The starting design is a 63-residue minibinder that lays one helix across a macro domain-containing protein from Bacillota and pairs its second strand with the edge of the target's sheet. Everything said here about binding, structures and outcomes alike, comes from computational prediction rather than measurement.

Target: MPADVIVNAANTTLLGGGGVDGAIHQAAGPELLEACRKLNGCKTGEAKITEAYNLTNAKYIIHTVGPVYSGAPTDPILLGSCYQKSLDLALAHGCERIAFPSISTGVYGYPLEEAAVVALSATLEWLERHPDAELTISYCCYKPAEREAYEKAFRQCNLIS

Starting design: MYEVRISDEIDEEDERLVRELLEAMRELGDPTAIALSIRRPRRRRRRRGRRRLRIYLYDIDLR

The two are predicted to dock like this:
């Protein structure tokens, strides 16, 4: 059976937080926190993988840590790495589907339009390097502003008219 | 370089995963959610040229 994976926008401790991270921990149940303790944190721009526990329509959760936005030129590099490292893990674990939230755009302050362009650009670069990958990559937009940002980014990357 | 097609039909398995994530985030705000998906079509027998990307734009009812 093909494995499906949800991405969590985590912090460097991997021990939970607010926003997306808190919501995922609450939905997955308390065993997720225990699994995350065993990972011993995760650096910004990196990703680690766990079981999905009570998120029964996913096999795995990938925990990735986006940058706290500062406007520095490293911000898009680190954010892009979150997407590409998550895609690497999904491929390595035989996943057919991956779903991303918007990373770094909550309290971490990454501007939505810039973050969406980074997400799509990093994904397209990854797809070019993995021409045989058969992975469905979804971006889950919860807020209207996120939706608008991703649609604009799709046009800027020439994915839609 | 990709050729893009927009589809108005969602794959049930794709929707199931997207719903899992959006339902987990439901308590964060407004239930009007949408997903944007990139899919590379599966390779068929011998095919000439690059495989196309399909873009799905769909609303998810989080009632």
């Amino acid at each position: 059976m093909p494995a499906d994976v949800i991405v969590n926008a985590a912090n460097t401790t991997l021990l939970g937080g607010g926003g997306v991270d808190g919501a995922i921990h609450q939905a997955a149940g308390p065993e997720l926190l225990e699994a995350c303790r065993k990972l011993n944190g995760c650096k910004t721009g990196e990703a680690k993988i766990t079981e999905a526990y009570n998120l029964t329509n996913a096999k795995y959760i990938i925990h990735t840590v986006g940058p706290v936005y500062s406007g520095a030129p490293t911000d898009p590099i680190l954010l892009g790495s979150c997407y590409q490292k998550s895609l690497d893990l999904a491929l390595a674990h035989g996943c057919e589907r991956i779903a991303f939230p918007s990373i770094s755009t909550g309290v971490y302050g990454y501007p939505l339009e810039e973050a969406a362009v980074v997400a799509l650009s990093a994904t397209l670069e990854w797809l070019e390097r993995h021409p045989d990958a058969e992975l469905t990559i979804s971006y889950c937009c919860y807020k209207p502003a996120e939706r608008e940002a991703y649609e604009k980014a799709f046009r800027q990357c020439n994915l839609i008219s | 370089m990709y050729e893009v097609r927009i589809s108005d039909e969602i794959d049930e398995e794709d929707e199931r995963l997207v719903r899992e994530l959006l339902e987990a985030m439901r308590e964060l705000g407004d239930p009007t959610a949408i997903a944007l998906s990139i899919r590379r079509p599966r390779r068929r027998r011998r095919r000439r040229g690059r495989r196309r990307l399909r873009i799905y734009l769909y609303d998810i009812d989080l009632r």

The binder's helix sets Leu17 and Leu21 against a largely nonpolar surface, while its Ile34, Leu36 and Ile38 hydrogen-bond through their backbones to target Cys141, Tyr139 and Ile137. An arginine-rich loop follows, beside target residues 127–134. Each candidate is made from, and compared with, the best design so far, called the template.

The first candidate, R40A, ranks better and becomes the template. In the binder's loop, Arg40 hydrogen-bonds to the backbone of target Leu127, His130, Pro131 and Ala133. Alanine gives up these bonds, still touches Leu127 and forms a backbone hydrogen bond with target Leu135. The smaller residue may let the strand pairing extend, while binder Arg51 takes over much of the vacated site.

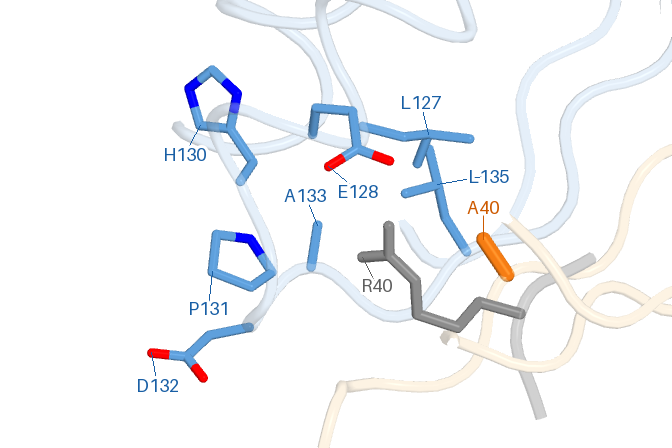
R40A beside target Leu127, Pro131 and Leu135, with the old side chain gray, the new one orange and target residues blue. These views use one predicted model apiece and draw its polar contacts as dashes; the text counts only contacts that most of the models share.

R51Q underperforms in silico. The loop's Arg51 bonds to the backbone of target Leu127, His130 and Ala133, whereas glutamine reaches only Leu127. A long, positive side chain with several donors probably suits this cluster of carbonyls.

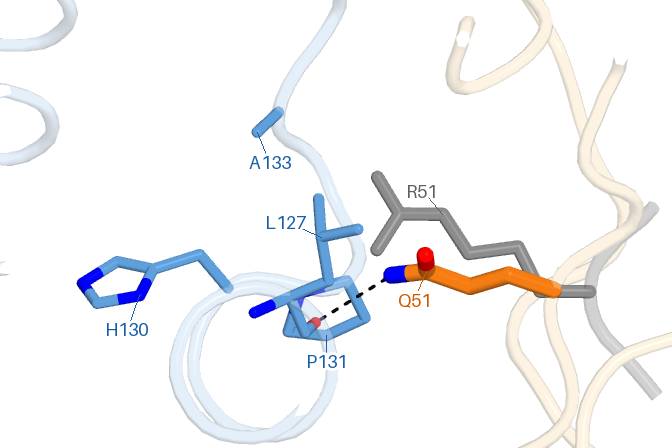
R51Q near target Leu127, His130 and Ala133.

Y2F with R42P leaves the ranking essentially unchanged, so the template stays. Near the binder's N-terminus, phenylalanine keeps contact with target Leu124 and Glu128 but lacks tyrosine's hydrogen bonds to them. The loop proline touches target Glu134 as well as Asp132. Small gains and losses may cancel.

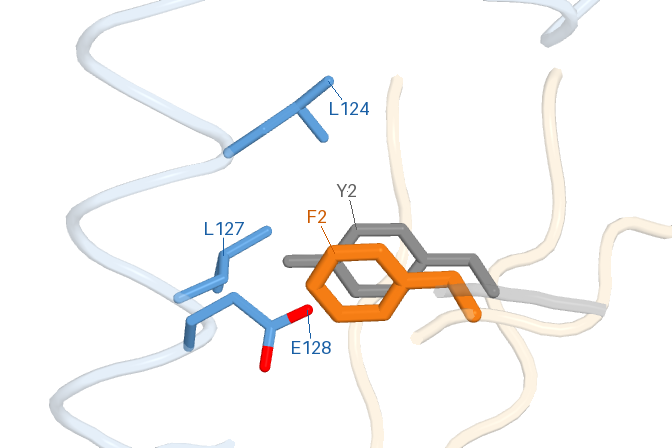
Y2F among target Leu124, Leu127 and Glu128.

The calculation disfavors D30F with A40R. Phe30, in the loop after the helix, covers target Tyr142, Lys143 and Pro144, a stretch the aspartate only grazes. Arg40 recovers its old bonds but loses the pairing with target Leu135. The reversal is a plausible cause, given the earlier result, though Phe30 may contribute.

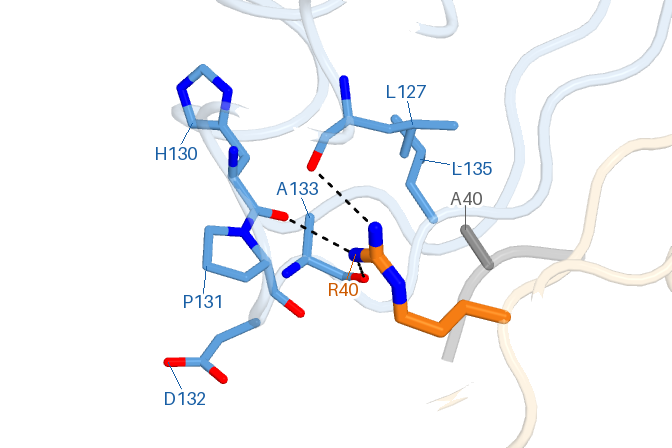
A40R near target Leu127, Pro131 and Leu135.

R42L plus L53Q is expected to hurt. Leucine at 42 leaves target Asp132, and glutamine in the third strand loses Leu53's faint contact with target Leu124 and Leu127. Binder Tyr2 also loses its hold on Leu124, suggesting that this end of the interface loosens.

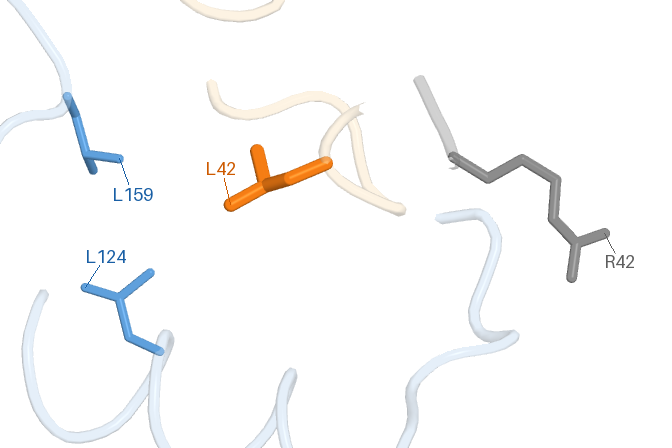
R42L with target Leu124 and Leu159, the old binder laid onto the new pose.

E20Q with I34T outperforms the template in silico, and both are carried forward. On the helix, Gln20 still lies against target Ile6, Leu55 and Asn57, but bonds to the backbone of Asn57 in place of glutamate's bonds to Thr56 and Asn57. A neutral amide may be easier to bury there. Thr34, a good strand former, keeps the backbone bond to target Cys141 while making less side-chain contact. Neither can be credited separately.

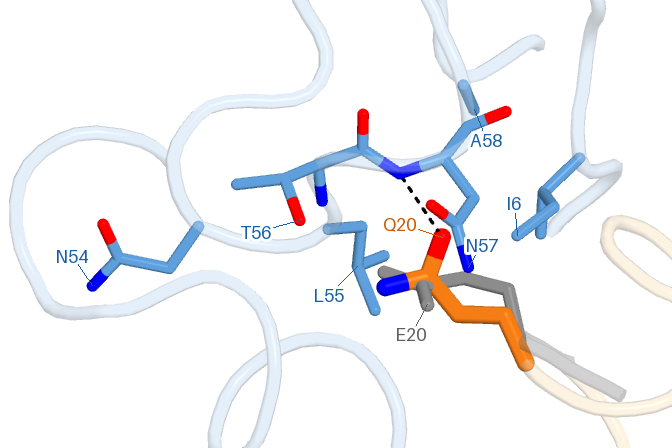
E20Q beside target Ile6, Leu55 and Asn57.

V18M with L22Q ranks far worse, and the complex can no longer be modelled reliably. In the template, both helix residues rest against target Cys140, and Leu22 also meets Tyr142. Extra length at one position or polarity at the other could disrupt this nonpolar patch.

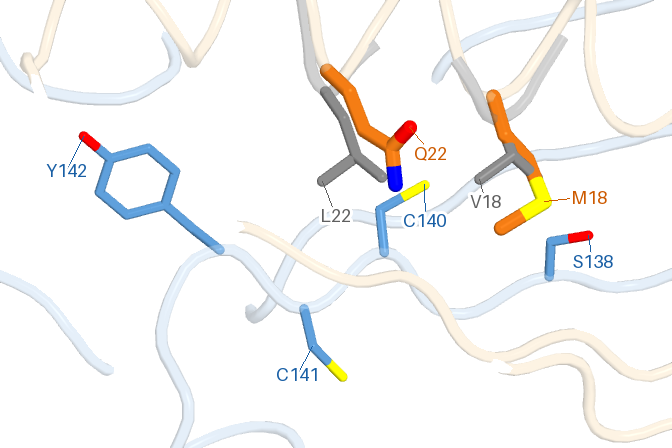
V18M and L22Q near target Cys140 and Tyr142.

D30R is disfavored by the calculation. Asp30 now shares a backbone hydrogen bond with target Tyr142, which arginine merely brushes. Binder Met25 and Leu28 also lose contacts, so the substitution may unsettle the end of the helix.

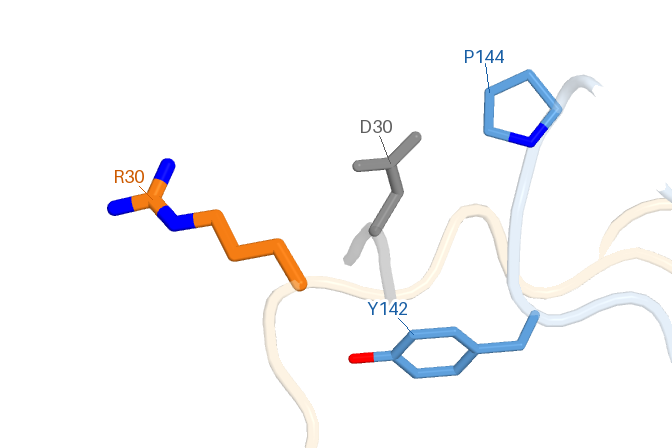
D30R near target Tyr142 and Pro144.

L17R with R43I is expected to hurt greatly and yields no dependable binding geometry. The helix's Leu17 nestles among target Val5, Ile6, Ala58, Ile98 and Ala99, while the loop's Arg43 bonds through its backbone to target Pro131. Burying a charge in that pocket, next to target Arg97, is the likelier problem, although it is not tested alone.

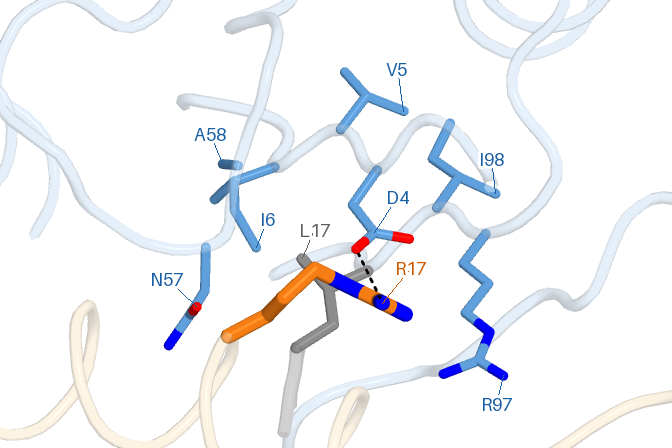
L17R among target Val5, Ile6, Ala58, Arg97 and Ile98.

The pair D30N and R39E ranks worse. Asn30 preserves the bond to target Tyr142, and strand position 39 stays marginal to the interface. Binder Met25 slips from target Pro101, but the contacts explain little.

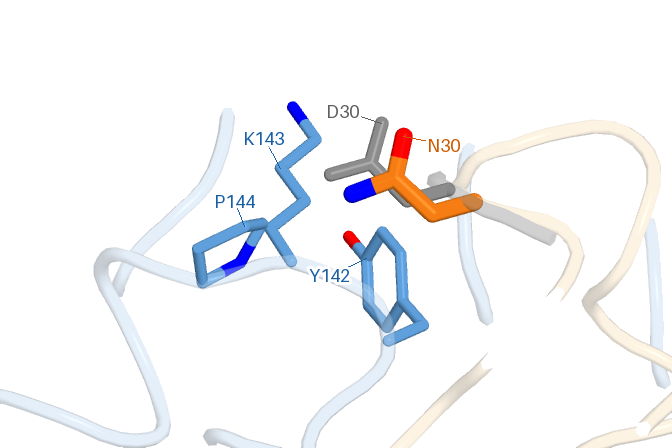
D30N beside target Tyr142, Lys143 and Pro144.

A24L with R42Q also underperforms. The larger helix residue reaches target Ala23, Ile24 and Leu55, and position 42 shifts from target Asp132 to Glu134. Binder Leu21, Met25 and Leu28 each lose a contact, so the added bulk may displace its neighbors.

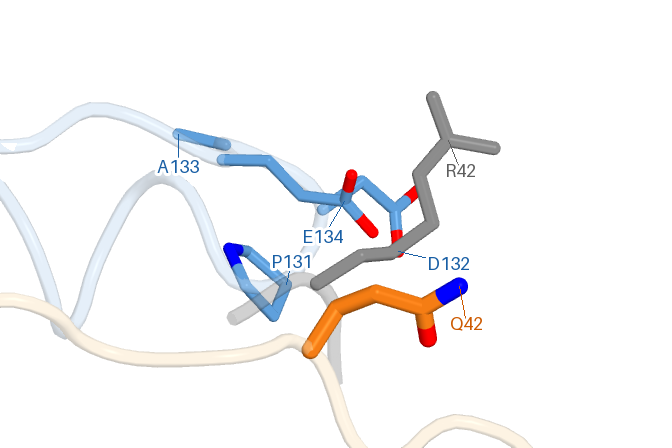
R42Q near target Asp132 and Glu134.

L21F ranks about level with the template and is not adopted. The ring meets the same target residues as leucine, including Ile6, Phe100, Pro101 and Cys140. The site seems to accept it, though neighboring helix residues give up some contact.

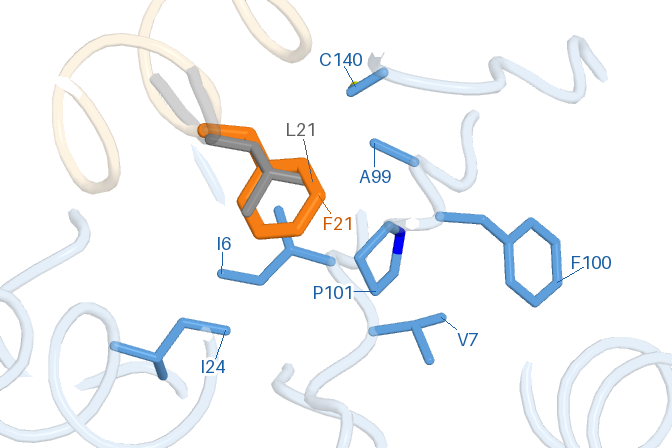
L21F among target Ile6, Phe100, Pro101 and Cys140.

The calculation favors L36I with R42P, which becomes the template. Ile36 retains the backbone bond to target Tyr139 and contact with Tyr150 and Phe154, exchanging Glu151 for Arg147. Its beta-branched shape suits a strand. Pro42 adds contact with target Glu134 and may stiffen the loop. The gain comes even though Ala40 loses its bond to target Leu135.

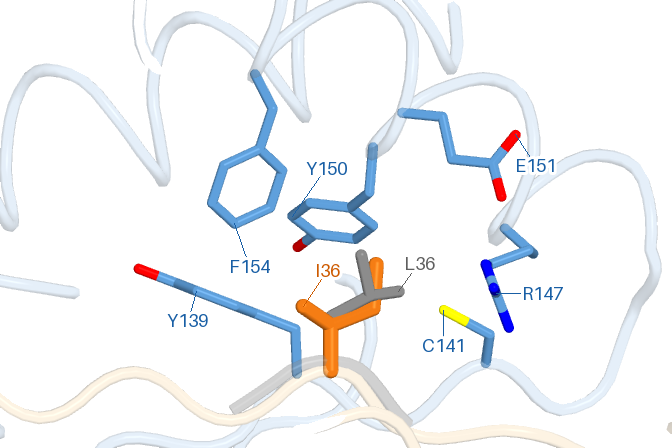
L36I beside target Tyr139, Arg147, Tyr150 and Phe154.

The reversal I36L ranks worse. Leucine returns from target Arg147 to Glu151, and binder Ala35 loses contact with target Cys140. Because Pro42 remains, this isolates a predicted benefit of isoleucine, plausibly from strand preference and fit.

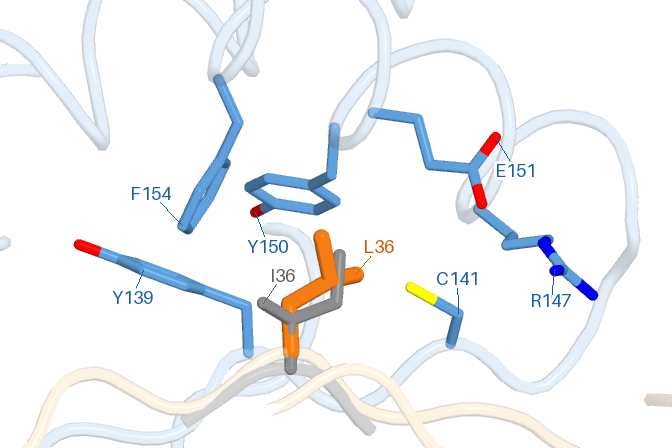
I36L beside target Arg147, Tyr150, Glu151 and Phe154.

On this template, D30R is expected to hurt. The backbone bond to target Tyr142 disappears again, and contact with Pro144 fades. The repetition suggests that aspartate supports a loop shape that arginine does not.

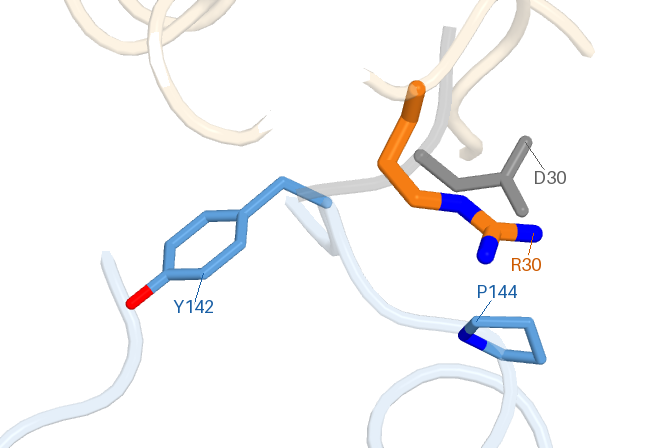
D30R with target Tyr142 and Pro144.

Combining E27R with D30R ranks far worse. On the helix, arginine at 27 reaches target Gln26, where glutamate has no lasting contact, but Arg30 again lacks the bond to target Tyr142. The larger loss implicates the second charge reversal, perhaps through repulsion within an already arginine-rich binder.

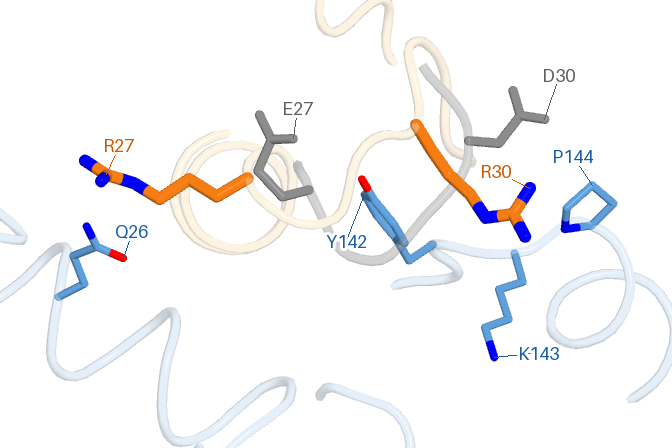
E27R and D30R near target Gln26, Tyr142 and Pro144.

A24L with R51Q is strongly disfavored. Leu24 meets target Ile24 and Leu55, while binder Met25 and Leu28 again lose contacts. Gln51 forfeits arginine's bonds to the backbone of target Leu127, His130 and Pro131. Both substitutions appear in earlier losses, and their costs may add.

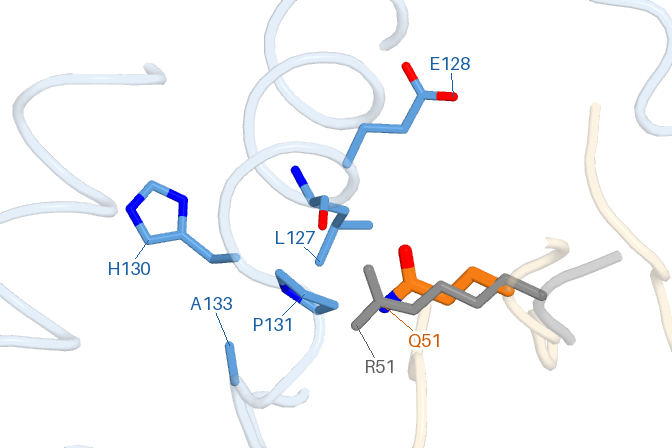
R51Q near target Leu127, His130 and Pro131.

L22A with P42A underperforms in silico. Ala22 loses target Tyr142 and scarcely reaches Cys140, while Ala42 keeps target Asp132 but loses Glu134. Less nonpolar coverage or a more flexible loop could be responsible.

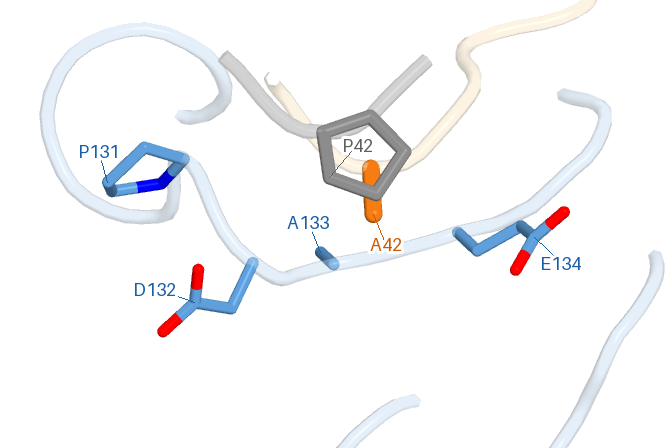
P42A near target Asp132 and Glu134.

The best design overall carries E20Q, I34T, L36I, R40A and R42P. It ranks far better than the start, with a confidently predicted interface.

Final design: MYEVRISDEIDEEDERLVRQLLEAMRELGDPTATAISIRAPPRRRRRRGRRRLRIYLYDIDLR

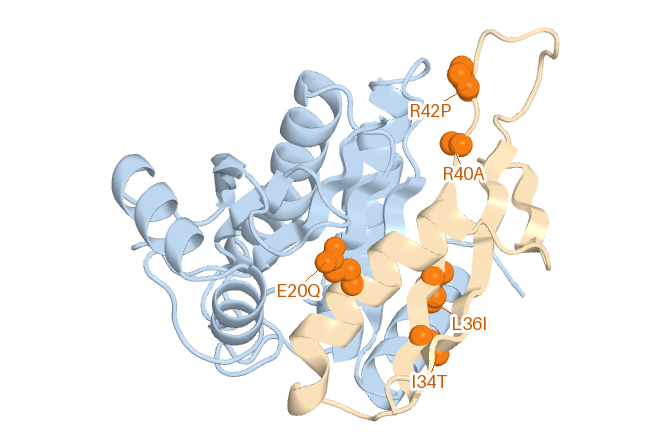
The whole final complex, with the target pale blue, the binder pale orange and side chains that differ from the start as orange spheres.

For this target, the predictions favor a binder with a nonpolar helix face and a strand paired to the sheet edge. On the helix, they support leucine at 17 for the pocket around target Ile6 and Ala99, leucine or phenylalanine at 21, and Val18 and Leu22 over target Cys140. On the strand, isoleucine is preferred to leucine at 36, against target Arg147, Tyr150 and Phe154. Gln20 and Thr34 are favored as a pair. The loops fare best with aspartate at 30, a small residue at 40 and arginine at 51 to meet the target's backbone carbonyls; proline is compatible at 42.

The predictions argue against arginine at 30, especially together with arginine at 27, and against glutamine at 51. On the evidence of paired substitutions only, they also discourage charge at 17, a polar or small residue at 22 and bulk at 24.